Engineer: A methionine lies amid the hydrophobic side chains of this site. Its protein, our target, is an HD domain-containing protein from the Terrabacteria group, possibly just one domain of it.

Target sequence: MIYTDKTKKAMKLCYEAHKDQVDKSGLPYVFHPAHVAEQMTDEATTIVALLHDVVEDTDYTLEDLAAEGFGKEILEAVALMTHEDDVPYLDYVAKLKDNPIARAVKLADLAHNSDLSRIGEVDEETKQRLEKYKKAMALLEENPLR

Starting minibinder: SFIRKLYRYARRLAREKKDPSFMDEVVAALKEFAKKEGKKISEEILRAIAWLAFVENILEEEKRKKKQ

Here is the predicted structure of the unmutated complex.
């Protein structure tokens, strides 16, 4: 994770947006974007990791993020990370793989969501999600043409 | 409770370090504290607690600046 004035702003917004949310284990939801951000090695991926679920899972909008001063590169990556309900999941993943920032963040996001040490019992629904995530990771890890 | 004691210690350390770039030092101190208390806590949870401690210090700093 990279600590700059901009990433600290993203940390604050991440906390404010997610502070009333919990995960399936009852832990603060903010722990997820915090963990994903810790895997990032530059400022842009750090910011996008912190913000990647803000538009999808809260009342914050891309316009709200723009008003906070986040630039076009960040907003584009966050928009790509935001999954719309009527888009098939693997089509959504395929669209983001050509954006280097969104791809790096999504790989770390999938790795965290697939971490079995965070999952209690693995029922059939959980197995189906893990298989979906495995397919998504494989799609993102295909030989990039650059 | 142990989690409250751990969090208060994390907040104290985060205030002393002032900057989240010291995250690893705070996590190491929390790990040692949990070990001395005979508590088993994952490193991921310790890092999340330290992260919250630093975020709350950022929020406190901004609140002080608004009162100036």
């Amino acid at each position: 994770m990279i600590y700059t004035d901009k990433t600290k702003k993203a940390m604050k917004l991440c906390y404010e947006a997610h502070k009333d949310q919990v995960d399936k284990s009852g832990l603060p939801y903010v722990f997820h974007p915090a963990h994903v951000a810790e895997q990032m090695t530059d400022e842009a991926t750090t910011i996008v990791a912190l913000l990647h679920d803000v538009v999808e899972d809260t009342d914050y909008t891309l316009e709200d993020l723009a008003a906070e001063g986040f630039g076009k590169e960040i907003l584009e990556a966050v928009a790509l990370m935001t999954h719309e309900d009527d888009v098939p999941y693997l089509d959504y993943v395929a669209k983001l793989k050509d954006n280097p920032i969104a791809r790096a963040v999504k790989l770390a996001d999938l790795a965290h969501n697939s971490d079995l040490s965070r999952i209690g019992e693995v029922d059939e629904e959980t197995k189906q999600r893990l298989e979906k995530y495995k397919k998504a990771m494989a799609l993102l890890e295909e030989n990039p043409l650059r | 409770s142990f989690i409250r004691k751990l969090y208060r210690y994390a907040r104290r350390l985060a205030r002393e370090k002032k900057d989240p770039s010291f995250m690893d030092e705070v996590v190491a101190a929390l790990k040692e504290f949990a070990k001395k208390e005979g508590k088993k806590i994952s490193e991921e949870i310790l890092r999340a607690i330290a992260w919250l401690a630093f975020v709350e210090n950022i929020l406190e700093e901004e609140k002080r600046k608004k009162k100036q």

How do the two meet?

Analyst: Every structure and binding outcome here is predicted, not measured. That methionine is the target's M11. The binder's third helix lays W51 and V55 against it, while L52 covers target Y15 and F31. Around this patch, binder D19, E44, R47 and E62 form salt bridges with target K8, R118, E38 and K12, respectively. Each round is compared with the parent sequence, meaning the best design so far.

Engineer: Does S21K/E44A improve binding to the target?

Analyst: No, it is a predicted regression. In the parent, the binder's loop residue S21 touches target Y3, and E44 on helix 3 hydrogen-bonds to target H112 and pairs with R118. Alanine can make neither polar interaction, which may matter, but the variant has no reliable placement from which to assign blame.

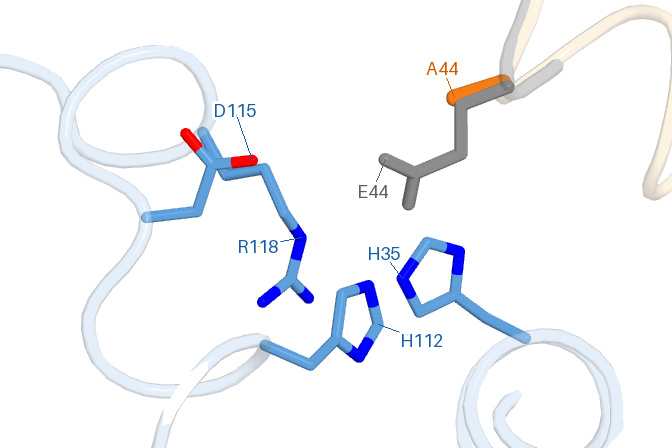
E44A near target H35, H112, D115 and R118, with the old side chain gray, the new one orange and target residues blue. These views use one predicted model apiece and draw its polar contacts as dashes; the text follows the consensus of the predictions, so the two can differ.

Engineer: Up, down or flat: how does A48G/E62Q affect binding?

Analyst: Sharply up, in the prediction. Both sit on binder helix 3. Removing the methyl group at 48 leaves only a glancing contact with target F31, perhaps letting the helix settle more comfortably. Q62 stays against target K12, with a hydrogen bond replacing the salt bridge. This round cannot divide the credit, and both substitutions enter the parent sequence.

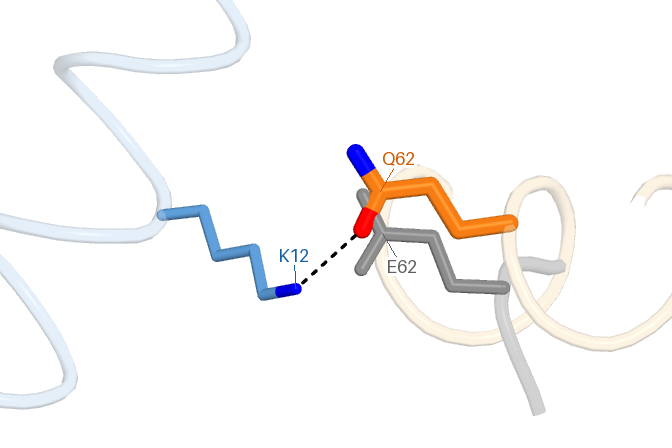
E62Q beside target K12.

Engineer: Is I58L harmful or helpful?

Analyst: Very helpful, apparently, as modelled. The binder's isoleucine rests against target K8 and M11, and leucine reaches K12 as well. Leucine branches farther from the backbone, which suits a helix and may fit better along the lysines' hydrocarbon stems. Binder E56 also gains a hydrogen bond to target Y15. L58 is carried forward.

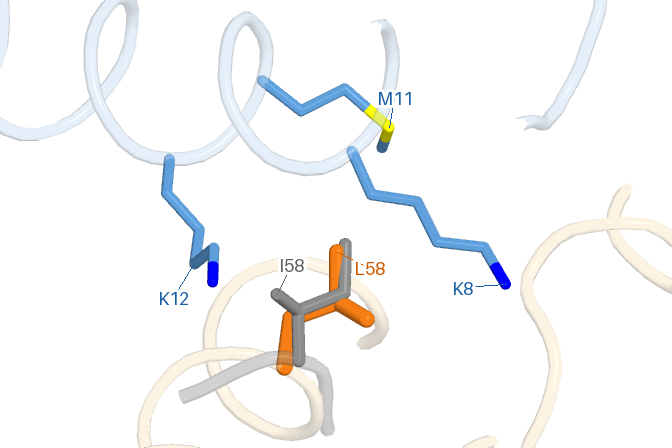
I58L among target K8, M11 and K12.

Engineer: Is I45K/V55W an improvement or a regression over the parent sequence?

Analyst: A large predicted regression. On binder helix 3, lysine gives up I45's hydrophobic contact with target L27. W55 keeps valine's partners, target M11 and Y15, reaches V30 and A34, and hydrogen-bonds to the M11 backbone. But the binder shifts, and its D19 loses the salt bridge to target K8. The big ring may win its contacts by displacing the rest.

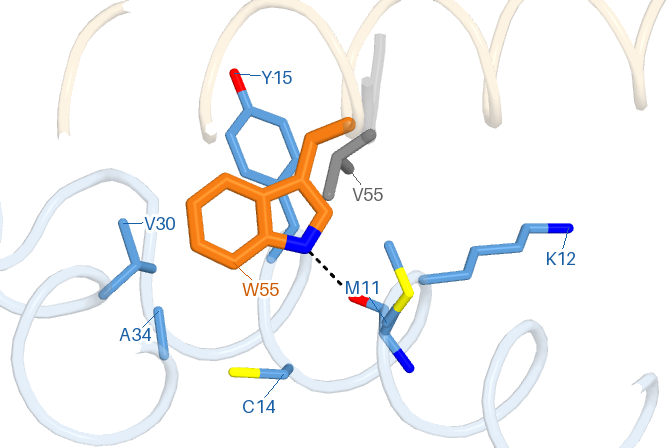
V55W with target M11, Y15, V30 and A34.

Engineer: Rate P20V/L58F as positive, negative or null for affinity.

Analyst: Strongly negative, most likely, going by the prediction. The binder's loop residue P20 touches target Y3 and K8, whereas valine keeps only Y3 and lacks proline's backbone rigidity. F58 has the same partners as leucine, target K8, M11 and K12. A looser loop or an awkward ring could each be responsible.

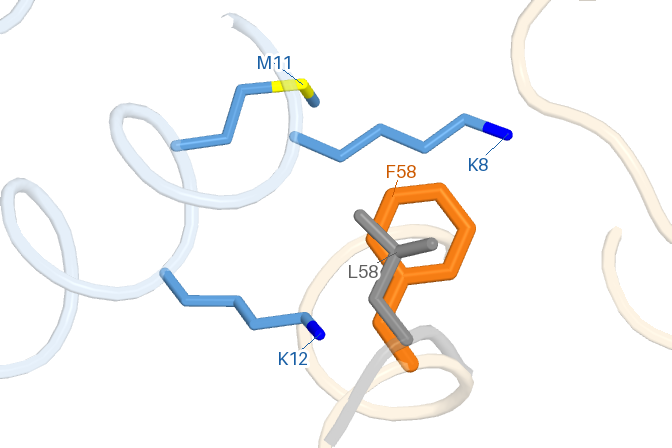
L58F against target K8, M11 and K12.

Engineer: Is P20K/S21M an improvement in binding?

Analyst: No, it is expected to bind less well. Neither new loop residue holds on to the target, so the binder loses proline's contacts with target Y3 and K8, along with serine's faint touch on Y3. The neighbouring D19 salt bridge goes too. A lysine near target K8 could be repelled, or the loop may simply lose its shape.

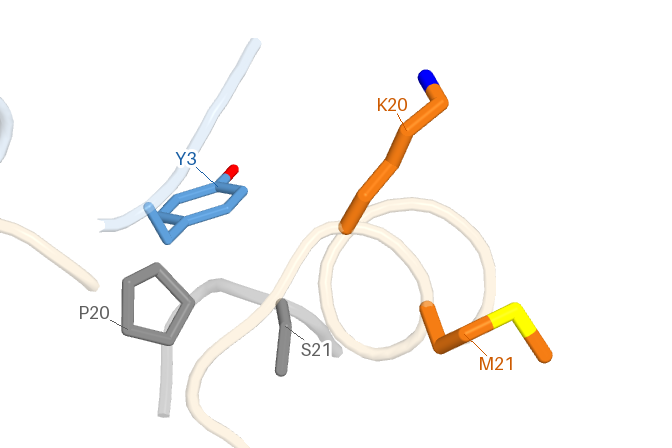
P20K/S21M near target Y3, with the old binder laid onto the new pose.

Engineer: Does G48A send binding up, down or leave it flat?

Analyst: Down, by the prediction. The restored methyl group meets target F31, but binder E44, I45 and W51 lose contact with target H112, L27 and C14, respectively. Alanine normally stabilizes a helix better than glycine, so I infer that space matters more here. This lone reversal also suggests that G48 contributed to the earlier A48G/E62Q gain.

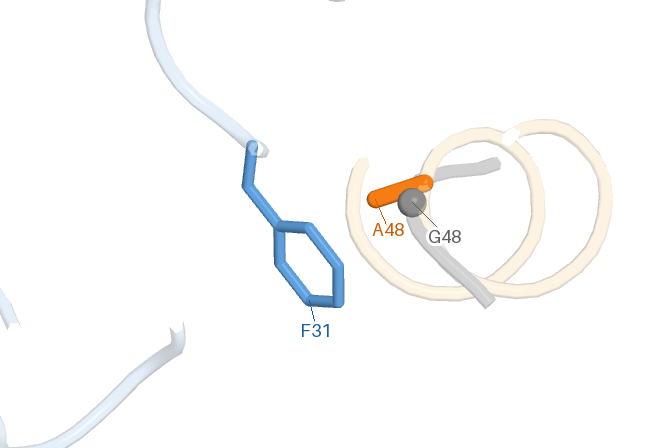
G48A facing target F31.

Engineer: Does G48L/L58E help or harm?

Analyst: It appears very harmful to predicted binding. The variant cannot be placed with confidence, so its contacts are unknown. Leucine adds bulk where the binder's glycine skims target F31. Glutamate might seem a match for target K8 and K12, but it puts a charge where L58 also covers M11. Either substitution could be costly.

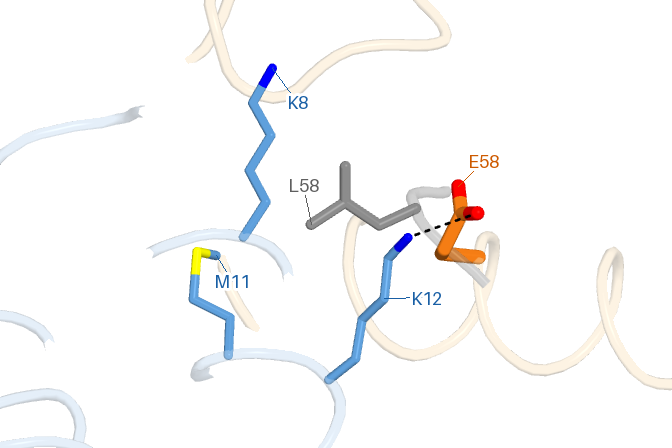
L58E with target K8, M11 and K12.

Engineer: Against the parent sequence, is I49L/W51F an improvement or a regression?

Analyst: A predicted improvement. On binder helix 3, L49 rests against target F31, which isoleucine only grazes. F51 keeps tryptophan's contacts with target M11, A34 and L50 but gives up C14, Y15 and V30. Binder E56 loses its hydrogen bond to target Y15. Fit may matter more than reach, though neither substitution is isolated. Both join the parent sequence.

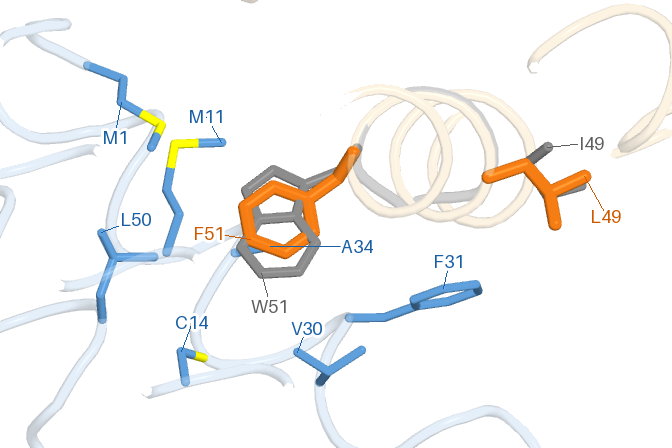
W51F/I49L with target M11, V30, F31, A34 and L50.

Engineer: How do you rate L59H for affinity: positive, negative or null?

Analyst: Most likely very negative, as computed. L59 on binder helix 3 lies against target K12 and Y15. Histidine loses the tyrosine and only brushes the lysine. With no other substitution involved, this suggests that the flat, polar ring is a poor replacement for an aliphatic side chain there.

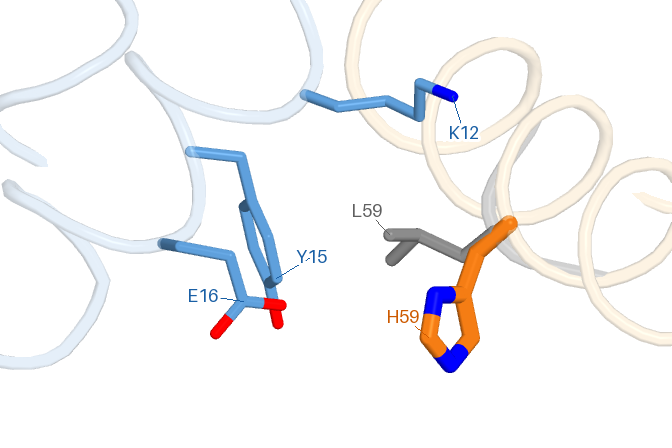
L59H near target K12, Y15 and E16.

Engineer: Does D19R/I45F represent an improvement?

Analyst: No, predicted binding falls steeply. Reversing the charge in the binder's loop removes the salt bridge to target K8, and neighbouring P20 loses target Y3 and K8. F45 keeps target L27 and adds F31. The loop's release is a plausible cause, although the larger ring may share the blame.

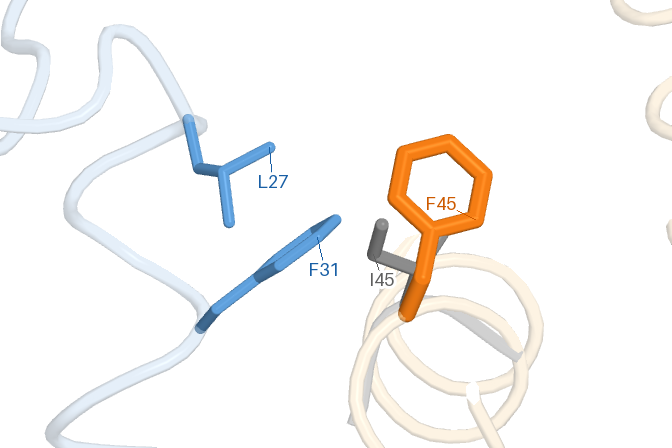
I45F beside target L27 and F31.

Engineer: Up, down or flat for E56I/L59I?

Analyst: Flat, in the prediction. Binder E56 has no lasting target contact in this parent, and isoleucine there meets target Y15. I59 preserves leucine's contacts with target K12 and Y15. Another aliphatic residue seems acceptable at 59, unless a gain and a loss cancel. The parent sequence stays unchanged.

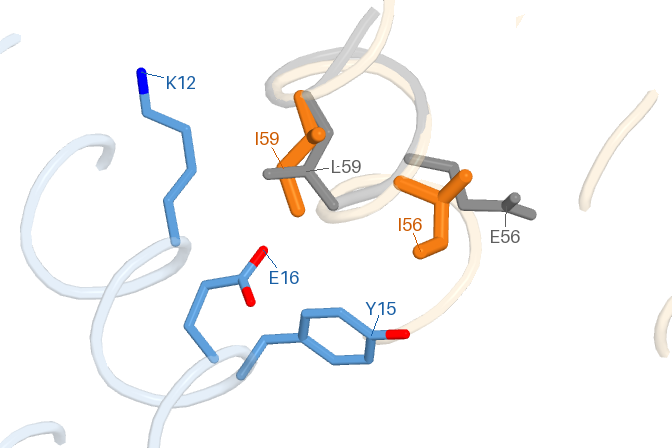
L59I/E56I with target K12, Y15 and E16.

Engineer: Is S21W/L59Q harmful or helpful?

Analyst: Apparently very harmful, as modelled. In the binder's loop, tryptophan only grazes target Y3, just as serine does. Q59 keeps target K12 and Y15 and adds a hydrogen bond to E16. Meanwhile binder D19 loses its salt bridge, and L58 loses target M11. The new hydrogen bond does not seem to compensate.

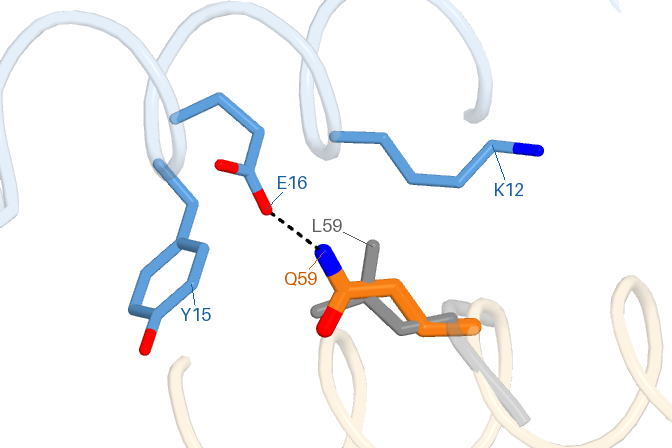
L59Q with target K12, Y15 and E16.

Engineer: Is P20S/L59F an improvement or a regression over the parent?

Analyst: A severe regression is predicted. Serine in the binder's loop loses target K8 and scarcely reaches Y3, and the D19 salt bridge disappears again. F59 keeps target K12 and Y15 and extends to E16. Proline may be holding the loop in position, but its removal is not separated from the added ring.

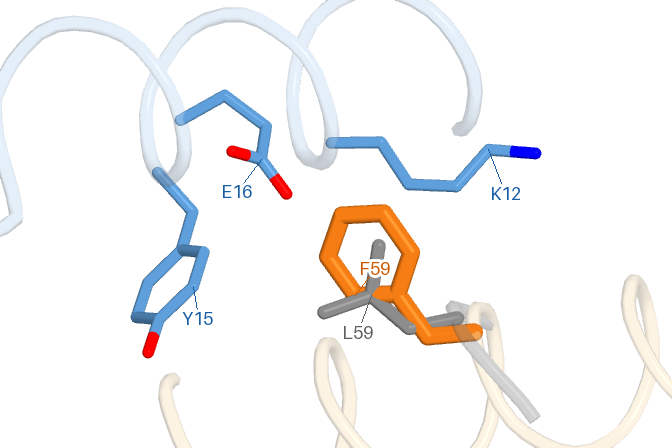
L59F against target K12, Y15 and E16.

Engineer: Rate E44D/L59Q: positive, negative or null?

Analyst: Negative, most likely, for predicted affinity. Binder E44 pairs with target R118 despite lying near the like-charged D23. The shorter aspartate loses that bridge, hydrogen-bonds to target H35 and sits near another acid, D115. Q59 again bonds to target E16, this time losing K12. Both positions trade established contacts for ones that may be worth less.

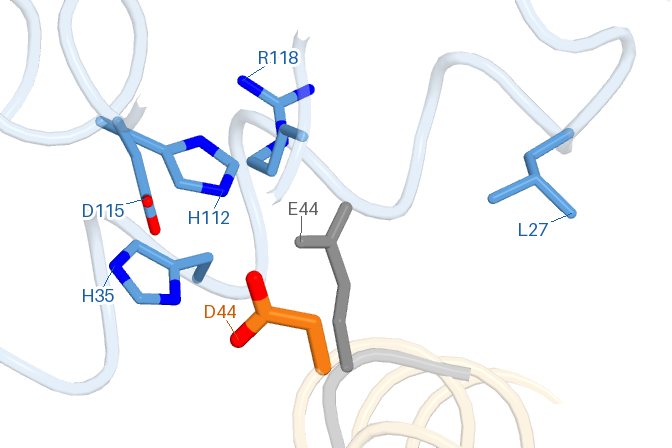
E44D near target H35, H112, D115 and R118.

Engineer: Does L49V/L58F improve binding?

Analyst: No, it is predicted to be much weaker. The binder's shorter V49 hardly reaches target F31, and E44 no longer lies against target R118. F58 again keeps target K8, M11 and K12, so its contacts explain little. Phenylalanine at 58 has now fared badly with different companions, which makes it suspect without isolating it.

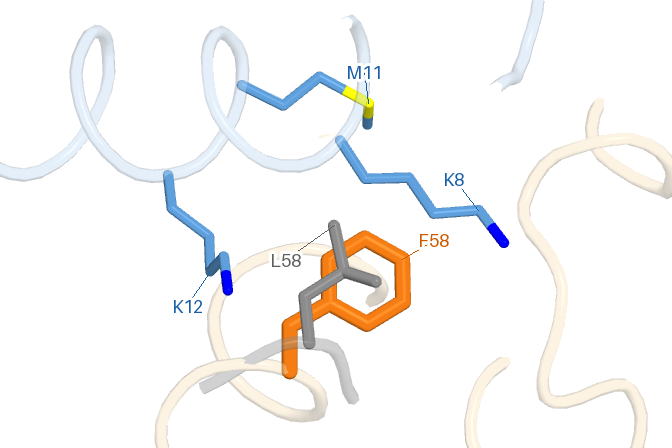
L58F among target K8, M11 and K12.

Engineer: Is binding up, down or flat with E44W/L58Y?

Analyst: Far down, the prediction says. Binder W44 spreads across target L27, F31, H112 and R118 but cannot form a salt bridge. Y58 keeps only target K12, losing K8 and M11, and binder Q62 loses its hydrogen bond to K12. The extra aromatic surface seems a poor exchange for those interactions.

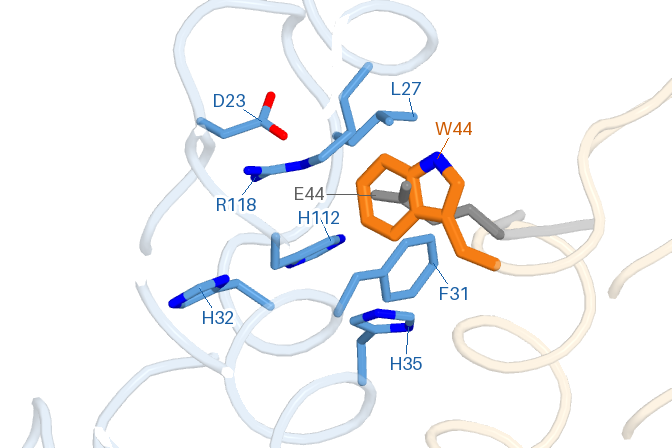
E44W with target L27, F31, H112 and R118.

Engineer: Is G48Y harmful or helpful?

Analyst: Very harmful, apparently, to computed binding. Tyrosine reaches target P28, V30 and F31, but binder I45 loses target L27, and binder L52 loses target V30 and F31. The ring probably wedges its neighbours away from the surface, consistent with the smaller penalty for alanine.

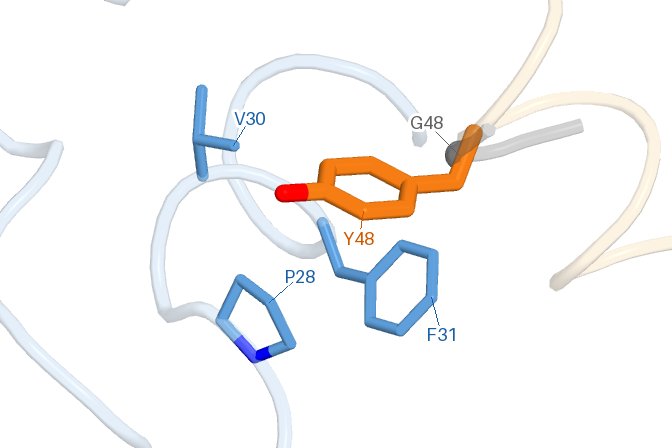
G48Y against target P28, V30 and F31.

Engineer: Which design comes out best overall?

Analyst: The one carrying A48G/I49L/W51F/I58L/E62Q. It has a confidently modelled interface and is predicted to bind far better than the starting design.

Final sequence: SFIRKLYRYARRLAREKKDPSFMDEVVAALKEFAKKEGKKISEEILRGLAFLAFVENLLEEQKRKKKQ

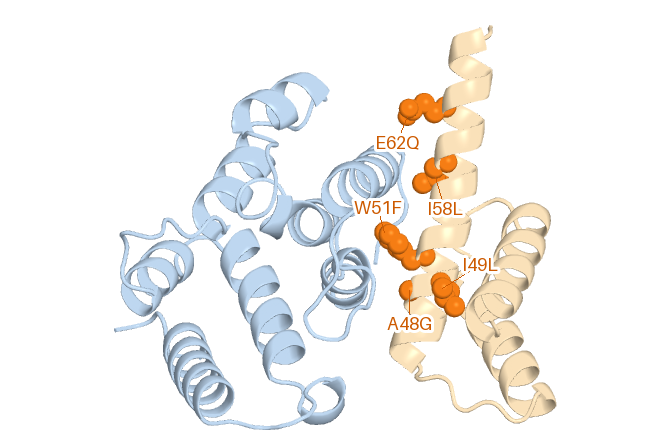
The whole final complex, with the target pale blue, the binder pale orange and side chains that differ from the start as orange spheres.

Engineer: What does this target want from a binder?

Analyst: The predictions favor a close-fitting hydrophobic face on helix 3. Binder F51 covers target M11, A34 and L50, while binder V55 covers M11 and Y15. Binder I45 meets target L27, and L49 and L52 meet target F31. The clearest single-substitution evidence favors glycine at binder position 48, leucine over isoleucine at 58, and leucine over histidine at 59, where isoleucine also looks tolerable.

Around that face, the favored design pairs binder D19 with target K8, E44 with target R118 and R47 with target E38. Binder P20 rests on target Y3 and K8, and Q62 hydrogen-bonds to target K12. Support for these is less direct, since they change only alongside other positions or, for R47, not at all.

Above all, the predictions argue against bulk at binder position 48. With the caution due to paired substitutions, they also disfavor aromatic rings at 55, 58 and 59, polar replacements along the hydrophobic face, and losing D19, P20 or E44. A side chain that touches more of this target often does so while its neighbours lose their hold.